Minibinder variants against the ATP synthase epsilon chain

The target was the ATP synthase epsilon chain from Mycoplasmatota.

Target sequence: MAENSYQFKILTPVGVKFNGEILRAEVRTPEGYIALMANNAPLVATAAPHVIYITHLDGRREAGIIDQATIYATRKIAKVFSLDFIWAKDVDVQAAKIAKQKLEARIKELTNHQEISAIELKLQYELLKLRESNHK

Starting binder: QSRFSLFVVRFSDDDLLLEFLDREEELFILAFSPELTPEERDEIYEKMVEDVSDFFTKNVGDEPAEALVENFANQLEQFKILLEEE

Predicted starting complex, target first:
């Protein structure tokens, strides 16, 4: 496999969650993958929470979850500006289940559409964390 | 669960995007500095939206830029709301 290294950075409001060289990052969509890798055409994307797969330089592929984000990708580097990021292996399943239950209860108490939409996006993030952590 | 959206704008000029990205990263880091007041943070958010609007309107045209700007501005508003709840 003749893949060049690619600089990849994930920034959040609380700091840099990832900064290093990788072989590729793949954002899973219902229609397939969007690949972030060396020599792909540049793109900018805005996204609700998504699963992302990182292939490290040693070829190991690892799943992470990005929260609401804007993704900037060039032929040599990509930067993700996201509300949060966590590796699937680092998900605290019990904490995510509790967060899910609180968010579901919160939605039932709200009538303001803007507040409901914000909580639904937070819930989507928790659901993705739970789904990916179940891939033991 | 509602279907989440992923809005993609493809781009041909790598160097222009890199230059823009360096500036936006600096603003993003500054926007979350603990020394800022909410009003100062709002000013930085407004500058980031303006930068995105100007850059993409010039490089990909009005219609793709408007969609990207709207999504980007909505995301910054969500960041602001979540930070204020803490």
């Amino acid at each position: 496999m003749a893949e060049n290294s690619y600089q990849f950075k994930i920034l959040t409001p609380v700091g840099v969650k990832f900064n290093g060289e990788i072989l590729r990052a793949e954002v899973r969509t219902p229609e397939g993958y969007i690949a972030l890798m060396a020599n792909n055409a540049p793109l900018v994307a805005t996204a609700a929470p998504h699963v992302i797969y990182i292939t490290h330089l040693d070829g190991r592929r690892e799943a992470g979850i990005i929260d609401q984000a804007t993704i900037y990708a060039t032929r040599k580097i990509a930067k993700v500006f996201s509300l949060d990021f966590i590796w699937a292996k680092d998900v605290d399943v019990q904490a995510a289940k509790i967060a899910k239950q609180k968010l579901e209860a919160r939605i039932k108490e709200l009538t303001n559409h803007q507040e409901i939409s914000a909580i639904e996006l937070k819930l989507q993030y928790e659901l993705l964390k739970l789904r990916e952590s179940n891939h033991k | 669960q509602s279907r989440f959206s992923l809005f993609v704008v493809r781009f041909s000029d790598d160097d222009l995007l890199l230059e823009f990205l360096d500036r936006e990263e600096e603003l993003f880091i500054l926007a979350f500095s603990p020394e800022l007041t909410p009003e100062e943070r709002d000013e930085i958010y407004e500058k980031m939206v303006e930068d995105v609007s100007d850059f993409f309107t010039k490089n990909v045209g009005d219609e793709p830029a408007e969609a990207l700007v709207e999504n980007f501005a909505n995301q910054l508003e969500q960041f602001k709301i979540l930070l204020e709840e803490e």

No binder here was made or tested, and all structures and binding effects are computed predictions.

Judged against the starting design, Phe79→Lys conferred diminished predicted binding. In the binder's third helix, Phe79 had rested against target Ser82 and Leu83. Lysine kept Leu83 and reached Pro13 but left Ser82, and a charged chain probably suited this largely nonpolar patch less than a ring. The starting design remained the working design.

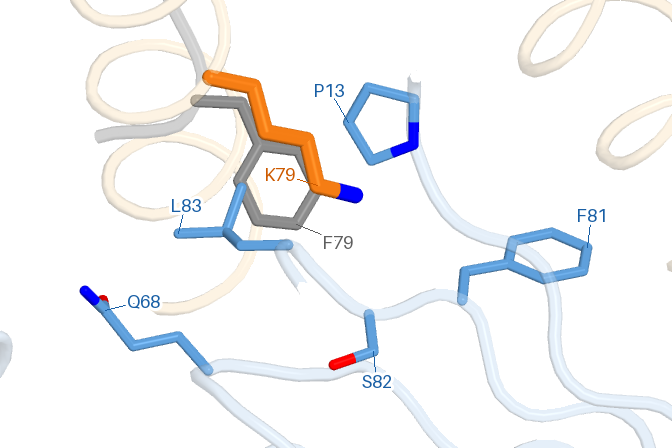
Phe79→Lys near target Pro13, Ser82 and Leu83, with the old side chain gray, the new one orange and target residues blue. Here and below, any dashes link polar atoms that lie close in one sampled model; the discussion ignores those that don't recur across predictions.

Given Arg3→Lys and Leu18→Lys, the binder was expected to bind about the same. Neither side chain at loop position 3 held the target steadily. In the first helix, Lys18 only grazed target Thr74, where leucine had rested, suggesting that this contact mattered little. Neither swap was kept.

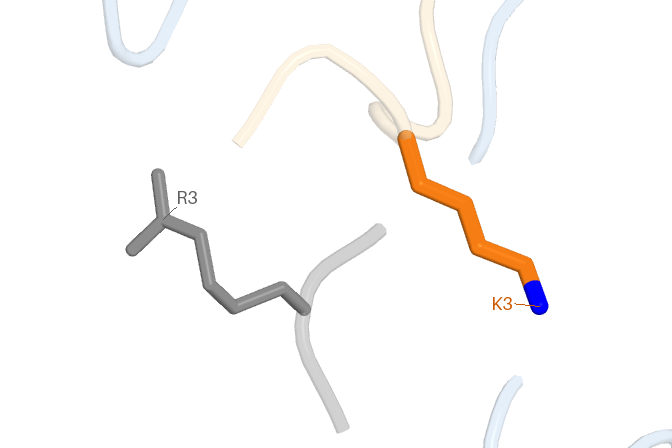
Arg3→Lys, with the old binder laid onto the new pose and no target residue close enough to draw.

The variant with Phe4→Leu, Arg10→Glu, Phe28→Pro and Ile29→Leu was judged far worse in predicted binding and dropped. It could not be placed reliably on the target. Previously, Phe4 had met target Gln124, Arg10 had brushed Pro42 and Leu43, Phe28 had covered Leu11, Thr12 and Phe81, and Ile29 had touched Leu11. Proline may have disrupted the first helix, though no swap was isolated.

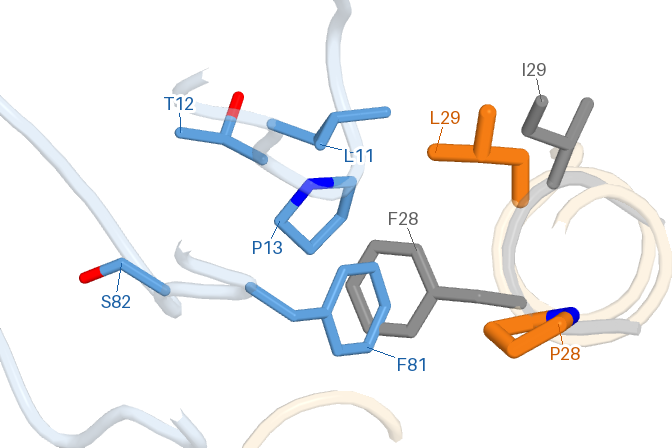
Phe28→Pro and Ile29→Leu near target Leu11, Thr12, Pro13 and Phe81.

The Phe28→Asn variant was predicted to bind about as well as the working design. Asparagine gave up target Leu11 and Thr12, stayed against Phe81 and hydrogen-bonded to Lys79, while binder Phe32 picked up Leu11. These gains may have offset the missing ring. Phe28 was retained.

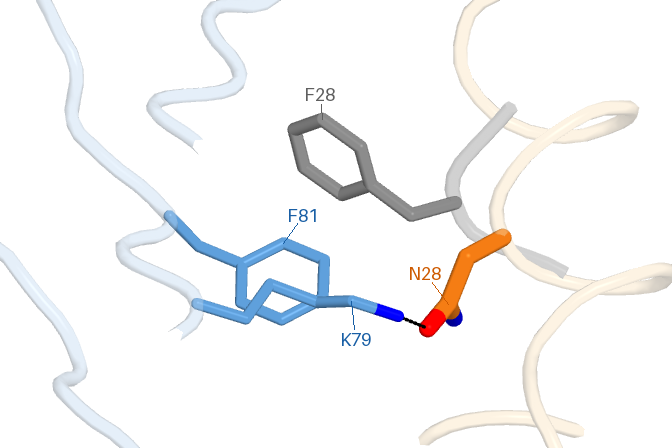
Phe28→Asn near target Lys79 and Phe81, with the old binder laid onto the new pose.

Together, Gln1→Met, Glu25→Asn, Gln78→Thr and Phe79→Pro conferred greatly diminished predicted binding and were discarded. No dependable pose emerged. Glu25 had formed salt bridges with target Lys9 and Lys79, Gln78 had met Gln68, and Phe79 had covered Ser82 and Leu83. Removing the charge and putting proline in a helix were both plausible causes.

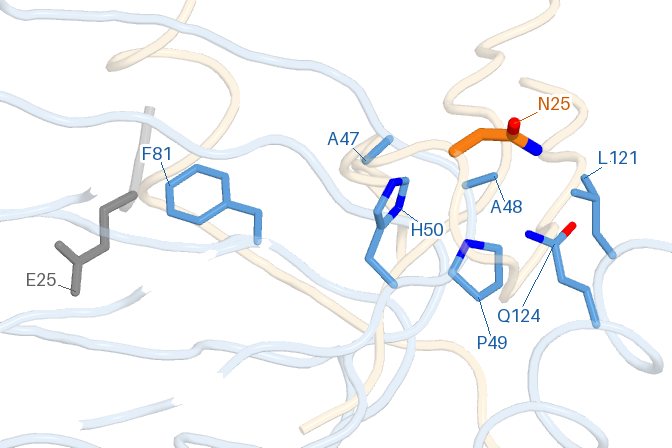
Glu25→Asn, with the variant laid onto the earlier pose and target Ala47 to His50, Phe81, Leu121 and Gln124 drawn.

With Phe7→Val and Leu21→Met, the binder was expected to bind better, and this became the working design. Val7 preserved the binder strand's backbone hydrogen bond to target Thr46. Met21 kept target Tyr72 and Lys79 but traded Phe81 for Ala78, and the strand region gained contacts with target Thr29, Ile34 and Leu43. Valine's preference for strands or methionine's flexibility could have helped; the two were not separated.

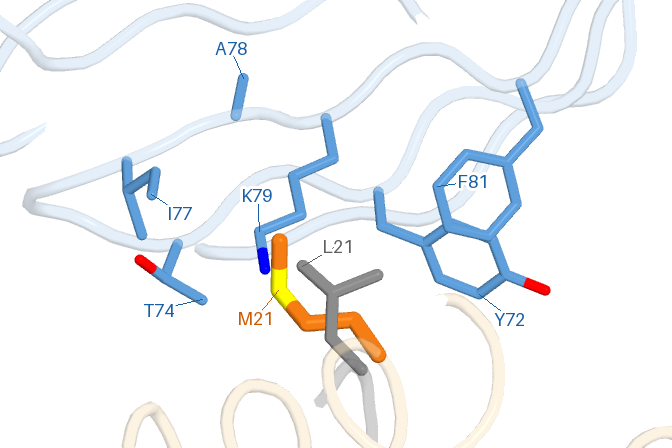
Leu21→Met near target Tyr72, Ala78, Lys79 and Phe81.

The Val7→Ile, Val9→Ile, Phe20→Tyr and Phe72→Leu variant was judged worse in predicted binding and set aside. Both isoleucines kept their backbone bonds, to target Thr46 and Val44, and Tyr20 still met target Tyr72. However, the smaller Leu72 lost target Thr70, and the strand region's recent gains disappeared. Either loss might have contributed.

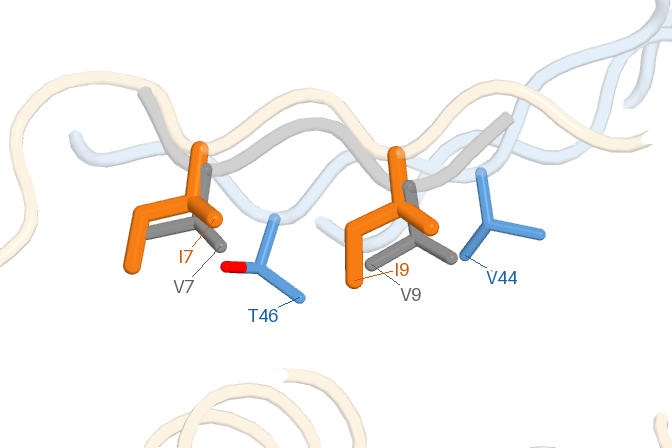
Val7→Ile and Val9→Ile near target Val44 and Thr46.

The Gln1→Met and Glu25→Asp variant was predicted to bind far less tightly and was not kept. Met1 merely brushed target Gln124. Asp25 retained target Lys79 and Phe81 but lost the Lys9 salt bridge and the Leu11 contact, and the binder shifted, losing contact with target Leu43. Aspartate seemed too short to reach both lysines.

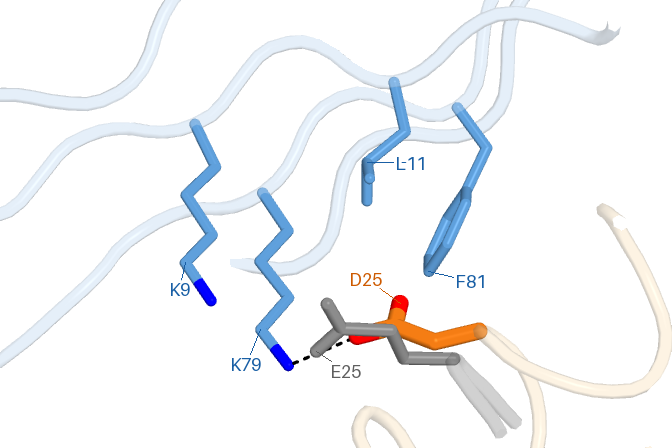
Glu25→Asp near target Lys9, Leu11, Lys79 and Phe81.

Judged against the working design, Gln78→Asn conferred improved predicted binding and was carried forward. Glutamine had only skimmed target Gln68, Leu83, Ala118 and Lys122. Asparagine hydrogen-bonded to Gln68 and Gln114 and sat against Ala118, while binder Glu77 and Ile81 also gained Gln114. The shorter amide apparently let the third helix settle against the target's helical region.

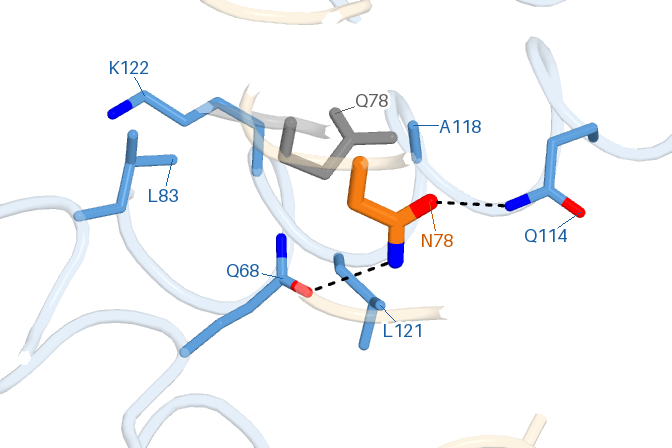
Gln78→Asn near target Gln68, Gln114 and Ala118.

Given Arg3→Phe and Arg10→Tyr, the binder was expected to bind no differently. Position 3 still lacked a steady partner, and Tyr10 lay against target Leu43 as arginine had, so the rings appeared to add little. The working design stood.

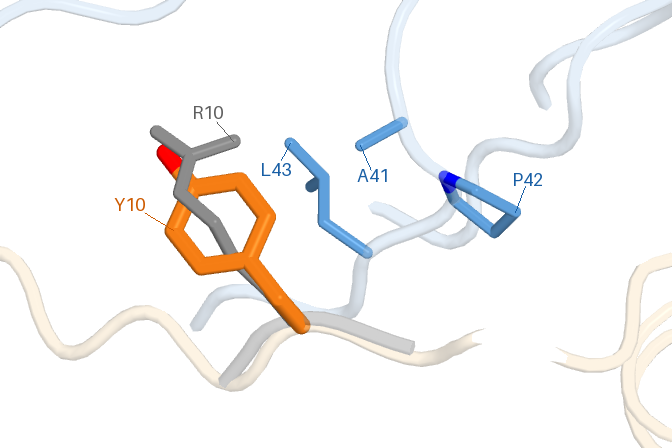
Arg10→Tyr near target Ala41, Pro42 and Leu43.

The Ser2→Leu and Glu25→Asp variant was judged far worse in predicted binding and dropped. Its position on the target was uncertain. Ser2 had made no steady contact, whereas Glu25 had bridged target Lys9 and Lys79. This second large loss with Asp25 pointed to the shortened acid, although it was never tried alone.

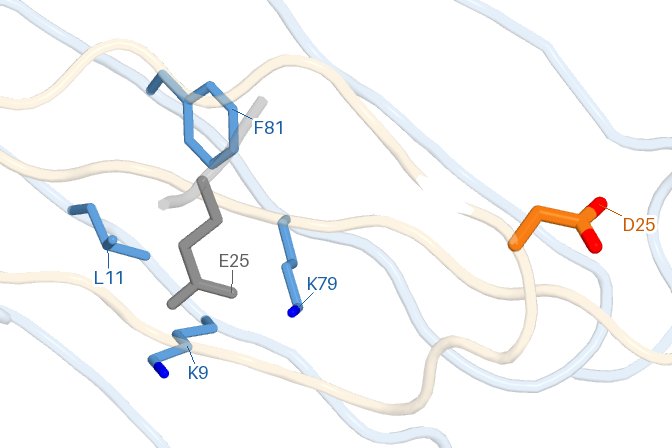
Glu25→Asp near target Lys9, Leu11, Lys79 and Phe81, with the variant laid onto the earlier pose.

The variant with Phe4→Met, Ile29→Ser, Leu68→Trp and Glu85→Asp was predicted to bind less tightly and was set aside. Met4 lost a backbone bond to target Ala48 and contact with Leu121, Ser29 scarcely reached Leu11, and Asp85 lost the salt bridge to Arg106. Trp68 added target Ala45 and Thr70 to leucine's Val44 and Thr46, but the losses presumably outweighed any benefit.

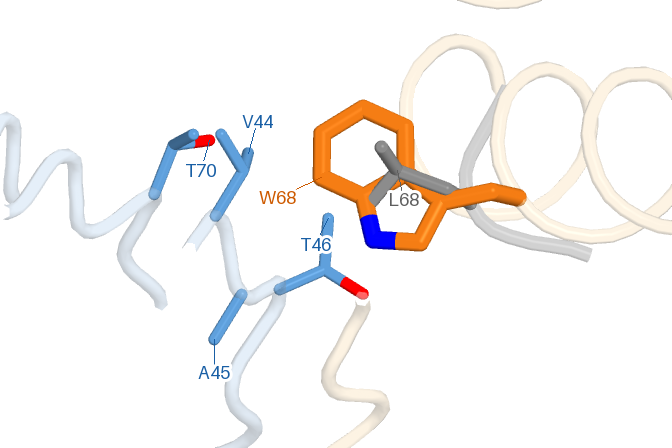
Leu68→Trp near target Val44, Ala45, Thr46 and Thr70.

Together, Arg3→Phe, Leu18→Phe, Asp22→Glu and Leu82→Ile conferred improved predicted binding, giving a new working design. Phe3 now lay against target Ala47, Ala48 and Leu121, and Phe18 rested on Ile77, which leucine had only grazed. Glu22 kept the salt bridge to target Lys79, and Ile82 kept Leu83, Ala118, Ile119 and Lys122. Added nonpolar contact may have helped, but no swap could be credited individually, and Phe3 had brought no gain in an earlier pairing.

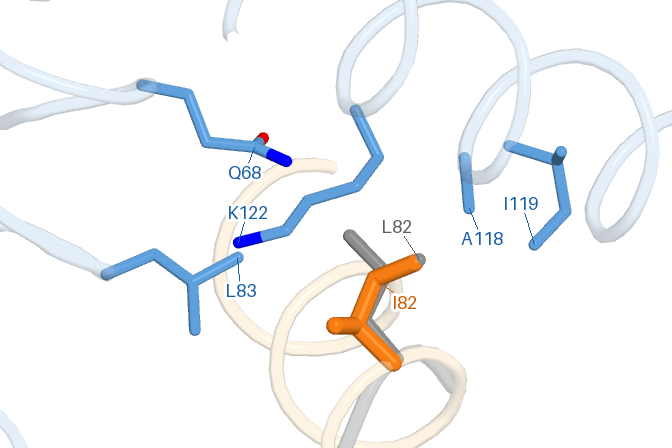
Leu82→Ile near target Leu83, Ala118, Ile119 and Lys122.

With Ser5→Glu and Gln75→Val, the binder was expected to bind far worse, and neither was kept. Glu5 retained the backbone bond to target Ala48 but lost serine's hydrogen bond to Glu31, whose charge could repel it. Val75 still touched target Gln68 and Ala69 but could not replace glutamine's hydrogen bonds to the Ala69 and Thr70 backbone and the Thr70 side chain.

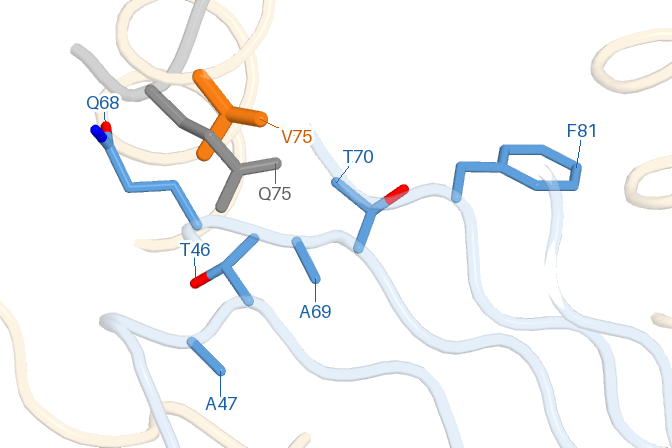
Gln75→Val near target Gln68, Ala69 and Thr70.

The Glu86→Gln variant was judged equivalent in predicted binding and was not adopted. The terminal glutamate had hardly reached target Lys122, and glutamine had no steady partner. Binder Phe3 also lost its contacts without evident cost, suggesting they were dispensable.

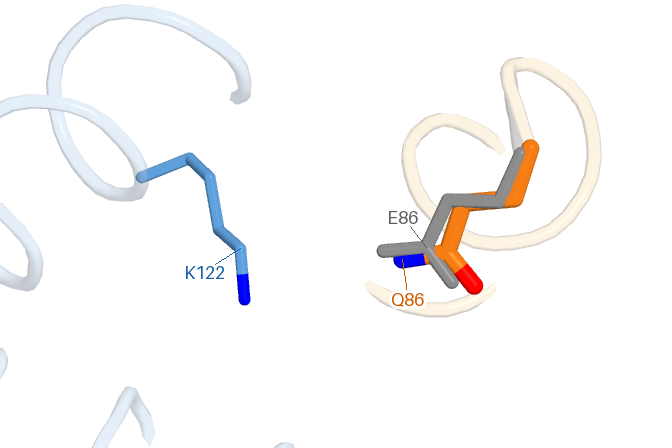
Glu86→Gln near target Lys122.

The Gln1→Asn variant was predicted to bind about as well as the working design, which stayed unchanged. Neither amide engaged the target steadily, as expected of a loose chain end.

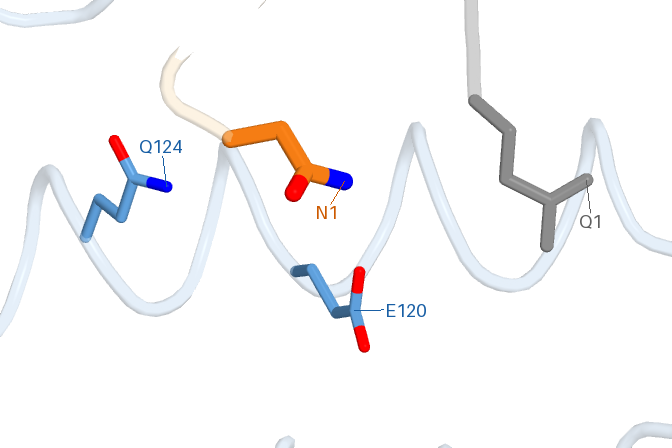
Gln1→Asn near target Glu120 and Gln124, with the old binder laid onto the new pose.

Judged against the working design, Arg10→Tyr conferred essentially no change in predicted binding. Tyrosine kept target Leu43 and added Ala41, but this position seemed indifferent between a ring and arginine's long chain. Arg10 stayed.

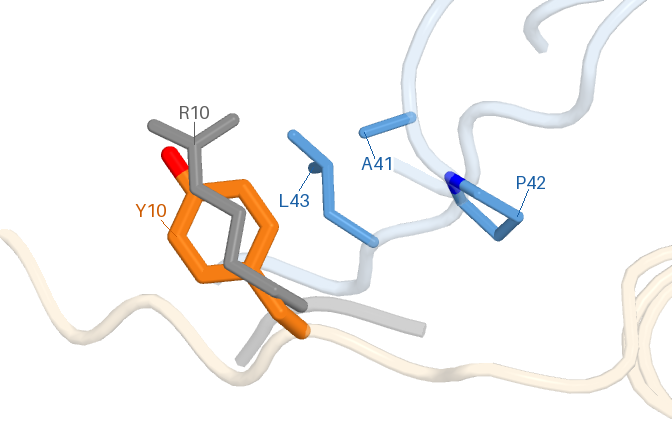
Arg10→Tyr near target Ala41, Pro42 and Leu43.

Given Gln1→Asn and Gln75→Val, the binder was expected to bind far worse, and the variant was discarded. Asn1 remained free, while Val75 kept only target Gln68 and lost the hydrogen bonds to Ala69 and Thr70. Because Gln1→Asn alone had been neutral, the loss most likely came from removing the Gln75 amide.

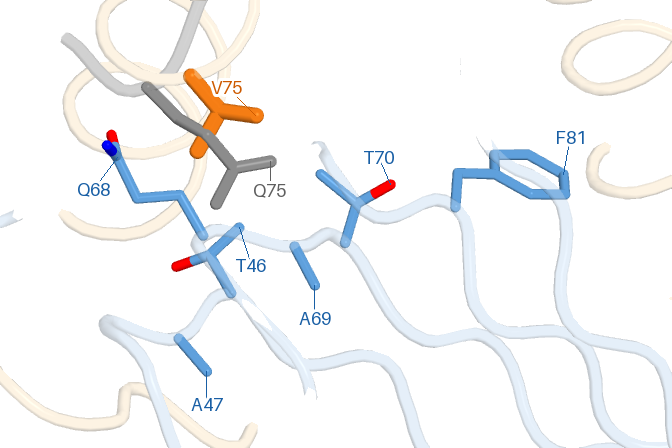
Gln75→Val near target Gln68, Ala69 and Thr70.

The Gln1→Asn and Glu26→Asp variant was judged equivalent in predicted binding and was not kept. Neither position held the target before or after. Shortening this glutamate was probably tolerated because, unlike neighboring Glu25, it had no target partner to reach.

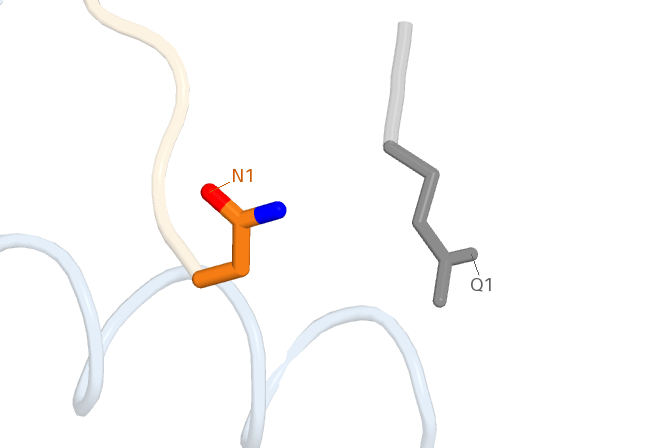
Gln1→Asn, with the old binder laid onto the new pose and no target residue close enough to draw.

The best design carried Arg3→Phe, Phe7→Val, Leu18→Phe, Leu21→Met, Asp22→Glu, Gln78→Asn and Leu82→Ile. It was predicted to bind far better than the start, with a confidently modelled interface.

Final binder: QSFFSLVVVRFSDDDLLFEFMEREEELFILAFSPELTPEERDEIYEKMVEDVSDFFTKNVGDEPAEALVENFANQLENFKIILEEE

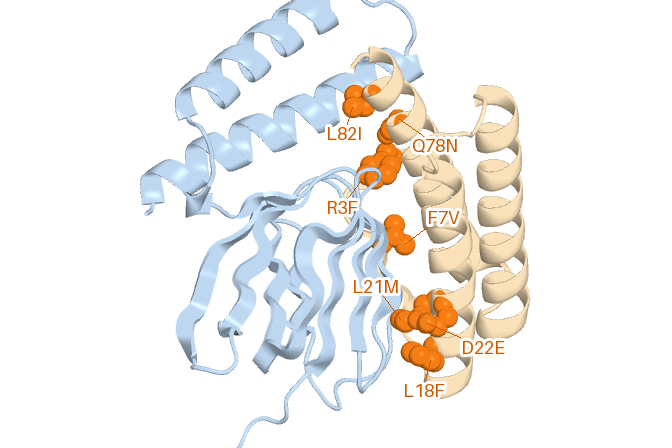
The whole final complex, with the target pale blue, the binder pale orange and side chains that differ from the start as orange spheres.

For this target, the predictions favored a binder strand whose backbone at positions 5, 7, 9 and 11 paired with target Ala48, Thr46, Val44 and Pro42, with valines at 7 and 9. In the first helix, they favored glutamate at 25, long enough to reach target Lys9 and Lys79. Phe18, Met21 and Glu22 accompanied improvements, though only in combinations.

In the third helix, the predictions favored glutamine at 75 to hydrogen-bond with target Ala69 and Thr70, and asparagine at 78 to link target Gln68 and Gln114. Nonpolar side chains at 79 and 82 suited target Leu83. Binder positions 1, 10, 26, 28 and 86 tolerated at least one alternative. The predictions argued against valine at 75, lysine at 79 and, on evidence from combined swaps only, a shorter side chain at 25 or proline within the contacting helices.